Mutating a nanobody against an ANR family transcriptional regulator

The target is an ANR family transcriptional regulator from Enterobacteriaceae.

Target sequence: MKRFHCSEKLNNPETEKFCQDIAEQYRTAPDSAVAWFKQALRSKPLTYWECVVIRERVSDLIKINQATAEGQNEPI

Starting nanobody, numbered sequentially along the chain: QVQLQESGGGLVQAGGSLRLSCTTSGRTSSIEELSWFRQAPGEEREFVGAIFWREGITYYADSVKGRFTISRDNAKNTFYLQMNSLKTEDTAVYYCAAAKNLFSTLLVGELDYWGQGTQVTVSS

Here is the predicted structure of the unmutated complex.
């Protein structure tokens, strides 16, 4: 199965902002962020590729936020 | 563990209709999204459409929007692909697939579970 990686598909600043806004909301209200994402998919005629890119970008941003917080708690 | 099984494929004339079924079993409570994909000979697997299981929210590839409809029957643990106005280019093996998580542990891009596929052939 071929993996789909296309950073060029995030050249659209509005899509990057959307991903950042979801990931920020996920930090404090995960259920609301997920609900917002699902509703946005319903209201927009996105291709499969666009959906994959958006989900991967949001996932990466969430991981970055978690790693930053966890990195501050390394053992003594 | 989740098991997926497709059924309902077959031969149909262009302009006709066909309904595919995907039955889920096993530990299905964690499934968040169910999807249909298809693969024609010599081509890569192509997304067709998906449903967020609990919310019932659907979305589709542009090539099938308006012709294909996904629905669910929670009592039977089954979701469907109703295919109308079929074209010869819809000929493919159709797969159902399931994803357990969207963002929480971060495996996007490859789905966790796949069925074995069912052949749909549209004749002119």

Every structure and every effect on binding described here comes from computation, not experiment.

Step 1 makes four mutations in the binder's CDR3 loop: N101Q, L102V, P106 in place of leucine (L106P) and L107R. The starting design cannot be placed reliably on the target, so the old residues have no contacts to describe. Predicted binding is improved, and this variant becomes the template, the design on which further mutations are made. V102 rests against target V34 and F37, a hydrophobic match. Q101 grazes target Y26 and R55, R107 grazes target E56, and P106 has no lasting contact. No single mutation can take the credit.

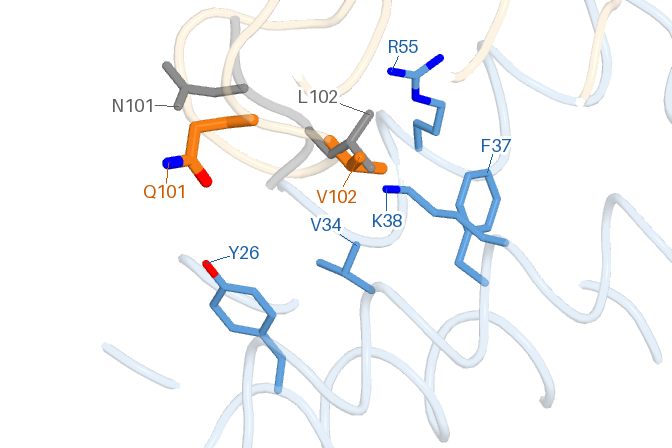
L102V and N101Q are shown near target Y26, V34, F37 and R55, with old side chains gray, new ones orange and target residues blue. The close-ups each come from a single predicted structure, whose polar contacts are dashed; a bond that most other predictions lack is treated as absent in the text.

Step 2 combines E32Y in CDR1, E55D in CDR2, and S104Y and R107G in CDR3. Both glutamates form salt bridges with target K38, while S104 and R107 brush target S59 and E56, respectively. Predicted binding is greatly reduced, and the template stays. The variant has no reliable placement. Disturbing both acidic partners of one lysine is a plausible cause, though the CDR3 mutations may also contribute.

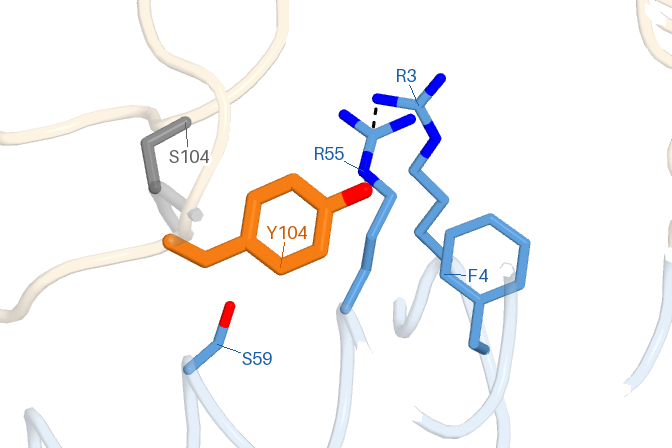
S104Y is shown with target R3, F4, R55 and S59.

Step 3 introduces A99L and T105S at two CDR3 positions that make no consistent contact with the target. Predicted binding is greatly improved, and both mutations enter the template. S105 lies against target E56 and hydrogen bonds to it, while L99 just reaches target R55. Binder P106 also settles onto target Y48, and binder R107 onto target V52. The pair may help the whole loop seat itself, since unmutated residues gain contacts too.

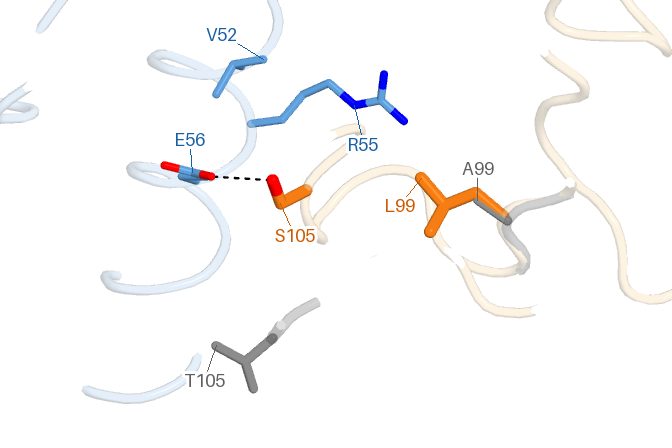
T105S and A99L are shown with target V52, R55 and E56, with the old binder overlaid on the new pose.

Step 4 alters CDR3 with V102L, P106L, R107G and V108P. V102 touches target V34 and F37, P106 sits against target Y48, V52 and R55, R107 meets target W49 and V52 and forms a salt bridge with E56, and V108 skims target Y48. The result is a large reduction in predicted binding. P108 reaches target W49 and V52, but L106 and G107 disengage, L102 loses target V34, and binder S105 loses its hydrogen bond. New backbone hydrogen bonds to target S59 and Y48 suggest a loop that has shifted into a less favorable position.

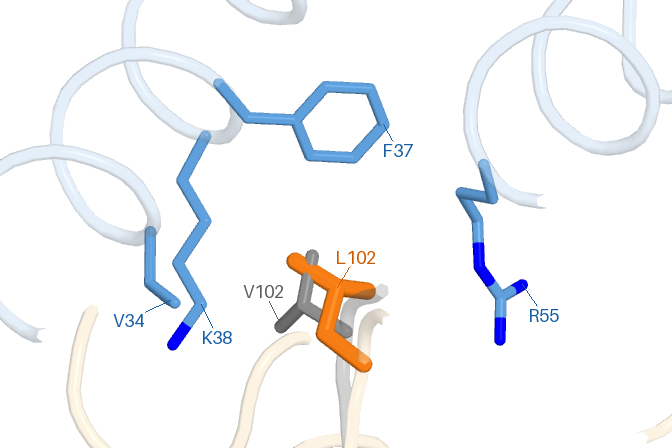
V102L is shown with target V34, F37, K38 and R55.

Step 5 tries V102F and F103M. Next to V102 and its hydrophobic patch, binder F103 occupies a pocket formed by target I22, Y26, A33, V34, F37, V58 and I62. Predicted binding is sharply reduced. F102 keeps the valine's contacts, but M103 reaches only target Y26 and I62. A slender, flexible methionine probably fills this pocket less well than an aromatic ring, although the two mutations are not separated.

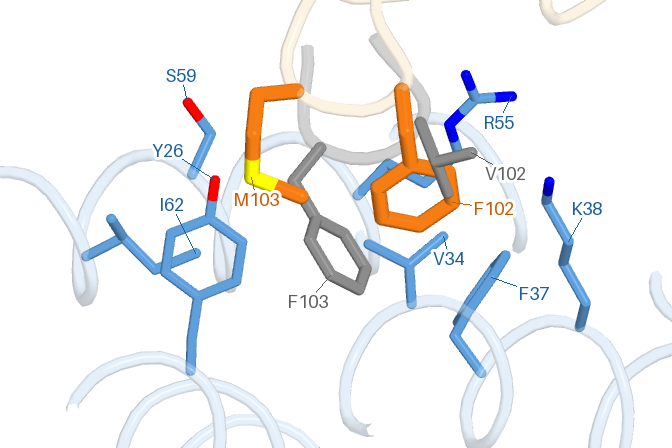
F103M and V102F are shown with target Y26, V34, F37, R55 and I62.

Step 6 spans all three loops with E32W, I57E, Y59W and V102E. E32 pairs with target K38, I57 lies along target K38, L41 and R42, Y59 meets target Y48 and C51 and hydrogen bonds to R55, and V102 covers target V34 and F37. Predicted binding is reduced by a wide margin, and no dependable complex emerges. Removing a salt bridge and putting charges at two hydrophobic contacts could each be costly.

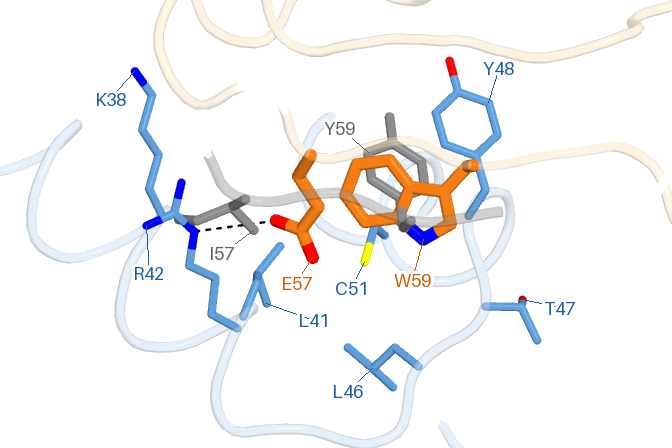
Y59W and I57E are shown with target K38, L41, R42, Y48 and C51.

Step 7 makes only I57L, at the CDR2 residue lying along target K38, L41 and R42. Predicted binding is reduced. Leucine touches the same residues, so the contacts do not explain the difference. Isoleucine branches closer to the backbone, and that shape may fit better here.

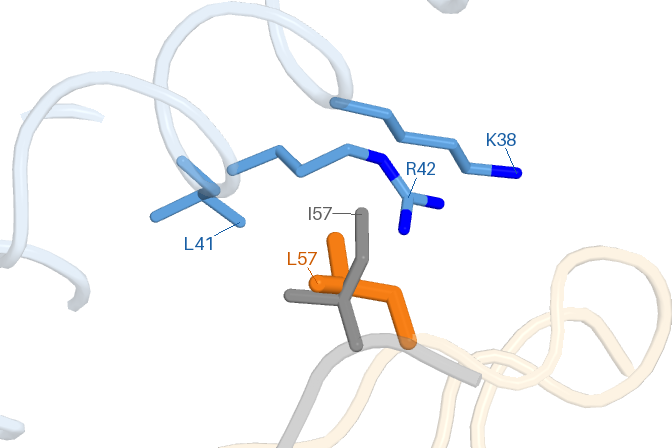
I57L is shown with target K38, L41 and R42.

Step 8, still on the template from step 3, pairs S104G with P106T. S104 lightly touches target R55, E56 and S59. P106 rests on target Y48, V52 and R55, with a backbone hydrogen bond to Y48. A large reduction in predicted binding follows. G104 gains a backbone hydrogen bond to target S59, but T106 retains only target R55, and binder S105 lets go of target E56. Adding glycine and removing proline both free the backbone, which may unsettle the loop.

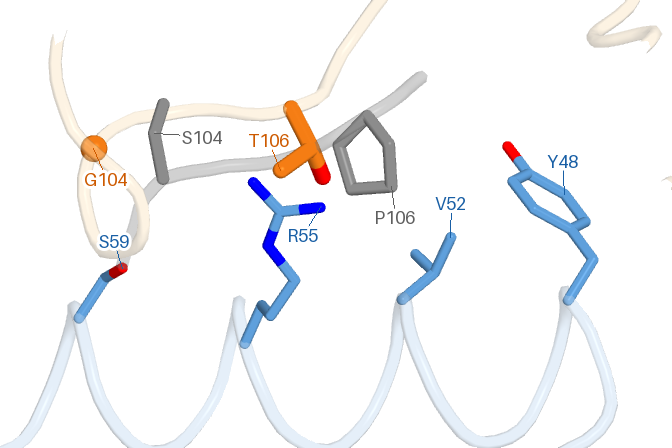
P106T and S104G are shown with target Y48, V52, R55 and S59.

Step 9 makes P106M alone, replacing the proline that rests on target Y48, V52 and R55. Predicted binding is strongly reduced. Methionine keeps target V52 and R55 but loses Y48. On either side, binder S105 loses its hydrogen bond and binder R107 loses its close fit against target V52 and E56. Proline therefore seems to position its neighbors as well as make contacts of its own.

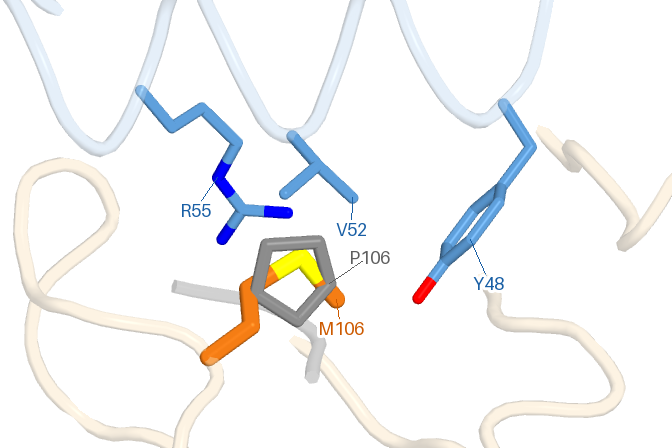
P106M is shown with target Y48, V52 and R55.

Step 10 restores two starting residues with Q101N and V102L. Q101 only grazes target R55, whereas V102 touches target V34 and F37 and makes a backbone hydrogen bond to R55. This leaves predicted binding much reduced. N101 has no stable contact, L102 loses target V34 and the hydrogen bond, and binder F103 loses target A33. The longer leucine may displace this stretch of the loop, though a role for N101 cannot be excluded.

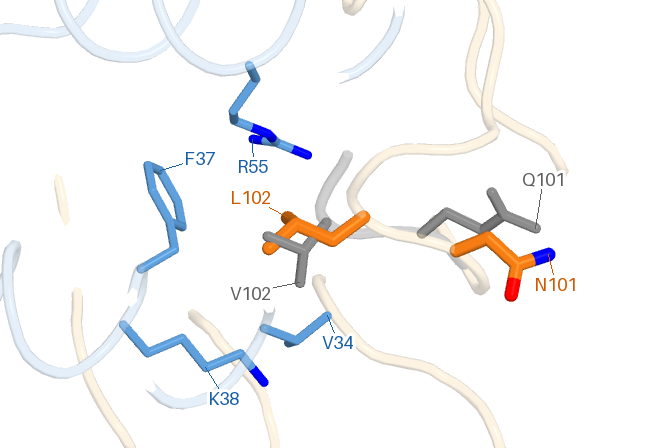
V102L and Q101N are shown with target V34, F37, K38 and R55.

Step 11 joins E33K in CDR1 with V102T in CDR3. E33 forms a salt bridge with target R55, and V102 sits on target V34 and F37. Predicted binding is greatly reduced, with no trustworthy placement. Lysine would bring a positive charge toward an arginine, and threonine, though shaped like valine, would bring a hydroxyl to a hydrophobic patch. Either could be responsible.

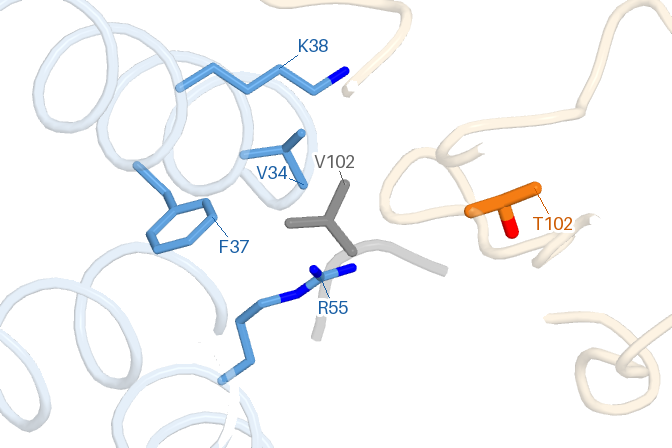
V102T is shown with target V34, F37, K38 and R55, with the variant overlaid on the template's pose.

Step 12 makes V108P alone, at a CDR3 residue that skims target Y48. Predicted binding is improved, and the mutation joins the template. Proline touches that tyrosine just as lightly, so the contacts offer no explanation; it may steady the loop's bound shape. The same mutation was part of step 4, where its companions probably outweighed any benefit.

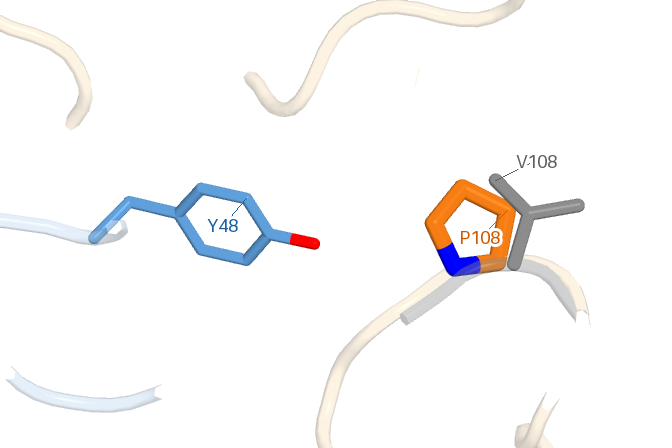
V108P is shown with target Y48.

Step 13 applies E55T, F103N, S105R and R107G to the new template. E55 pairs with target K38, F103 fills the hydrophobic pocket, and S105 and R107 both hold target E56. Predicted binding is heavily reduced, and the binder can no longer be positioned with confidence. Polar asparagine is a poor match for the pocket, and two salt-bridging side chains are gone, so the damage probably has several sources.

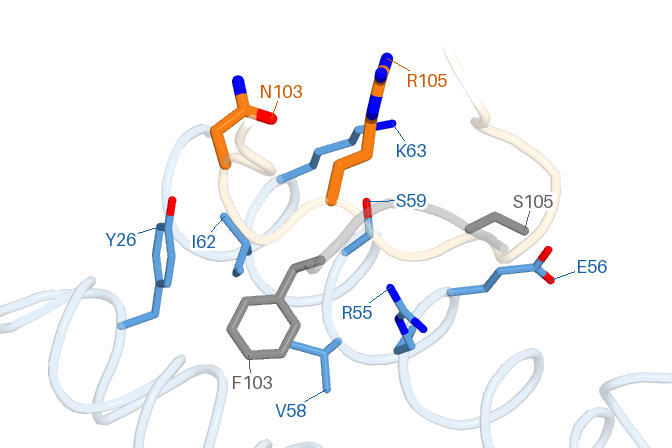
F103N and S105R are shown with target Y26, E56, V58 and I62, with the variant overlaid on the template's pose.

Step 14 combines F52R, I57G and Y59V in CDR2 with F103I in CDR3. The three CDR2 residues all touch target L41, F52 and Y59 also engage target R55, and F103 sits in its pocket. Predicted binding is far lower, and the modelled placement is unreliable. Likely reasons include lost hydrophobic surface and a new positive charge near target K38 and R55.

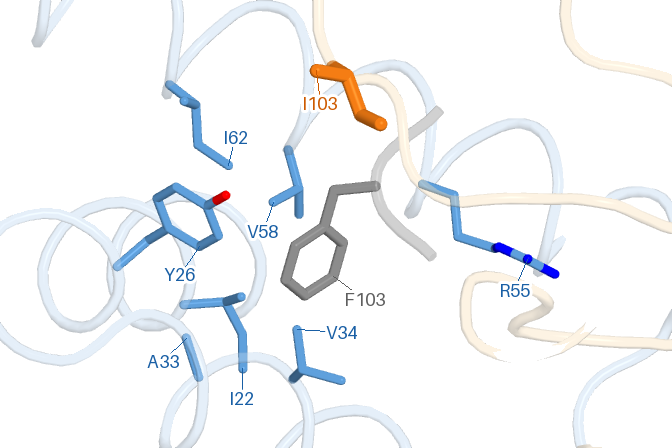
F103I is shown with target I22, Y26, A33, V34, V58 and I62, with the variant overlaid on the template's pose.

Step 15 returns two starting leucines through V102L and P106L. The valine contacts target V34 and F37, and the proline target Y48, V52 and R55. Predicted binding is steeply reduced. L102 keeps both hydrophobic contacts this time but lacks the backbone hydrogen bond to target R55, while L106 finds no steady partner. As in step 4, binder F52, F103 and S105 each lose a contact, suggesting that the disturbance spreads beyond the mutated sites.

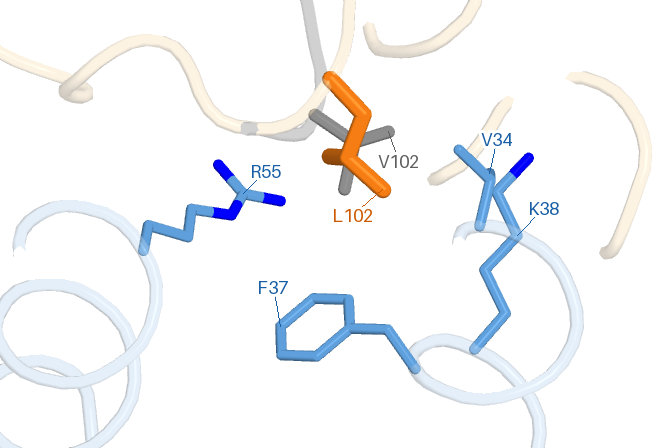
V102L is shown beside target V34, F37, K38 and R55.

Step 16 makes R107N alone. The arginine lies against target V52 and forms a salt bridge with target E56. The reduction in predicted binding is large. Asparagine hydrogen bonds to that glutamate, but binder P106 loses its hold on target Y48. A short, neutral side chain apparently cannot replace arginine's reach and charge.

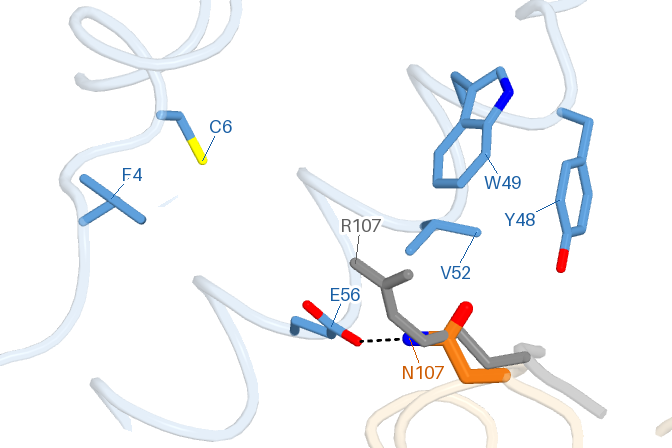
R107N is shown with target Y48, W49, V52 and E56.

Step 17 pairs E33Q with P106F. E33 forms a salt bridge with target R55, and P106 rests on target Y48, V52 and R55. Predicted binding is greatly reduced. F106 preserves the proline's contacts and Q33 hydrogen bonds to target R55, but binder F52 and S105 lose close contact with target R55 and E56, respectively. The cause could be the missing charge, the missing backbone restraint, or both.

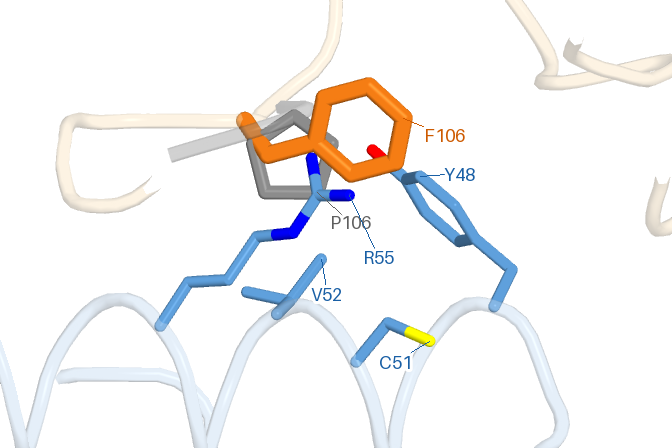
P106F is shown with target Y48, C51, V52 and R55.

Step 18 makes F52Y, adding a hydroxyl to the CDR2 ring that lies against target K38, L41 and R55. Predicted binding is sharply reduced. Tyrosine touches target F37 and L41 and hydrogen bonds to target R55, but no longer lies against K38 or R55. Accommodating the hydroxyl probably moves the ring, at a cost the new hydrogen bond does not repay.

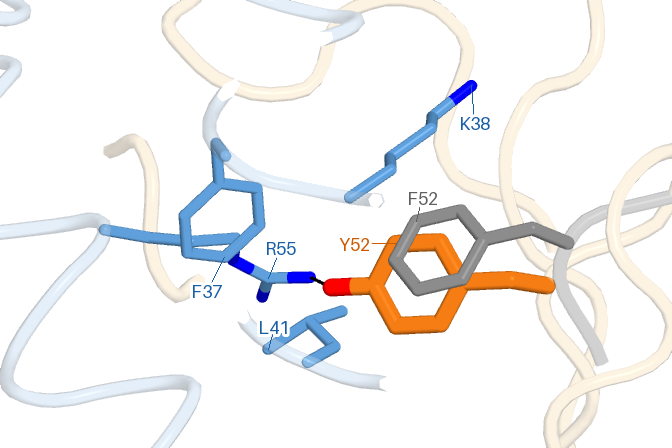
F52Y is shown with target F37, K38, L41 and R55.

The best design is the template from step 12, carrying A99L, N101Q, L102V, T105S, L106P, L107R and V108P, all in CDR3. Its predicted binding is greatly improved over the start, and its interface is modelled with confidence.

Final sequence: QVQLQESGGGLVQAGGSLRLSCTTSGRTSSIEELSWFRQAPGEEREFVGAIFWREGITYYADSVKGRFTISRDNAKNTFYLQMNSLKTEDTAVYYCAALKQVFSSPRPGELDYWGQGTQVTVSS

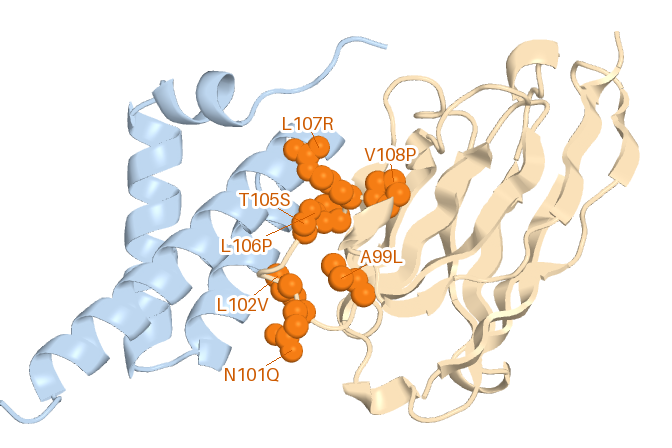
The whole final complex is shown with the target pale blue, the binder pale orange and side chains that differ from the start as orange spheres.

The predictions favor a binder that fits a well-shaped CDR3 against the target's helices. Aromatic F103 fills the hydrophobic pocket, with compact, nonpolar V102 beside it on target V34 and F37. Small, polar S105 and long, positive R107 engage target E56. Prolines at binder positions 106 and 108 probably hold the loop in shape. Single mutations support P106, R107 and P108, whereas the case for V102, F103 and S105 rests on contacts and combined mutations.

Outside CDR3, the predictions favor acidic residues facing the target's basic ones: binder E32 and E55 for target K38, and binder E33 for target R55, though none is tested alone. Binder F52, I57 and Y59 supply hydrophobic surface around target L41, and the binder's framework residues F37 and F47 meet target Y48. The changes to avoid, on these predictions, are polar or differently sized side chains at binder positions 102 and 103, a looser CDR3 backbone, and loss of the salt bridges. Even the conservative I57L and F52Y reduce predicted binding, so this surface appears to need the shape of each side chain as well as its chemistry.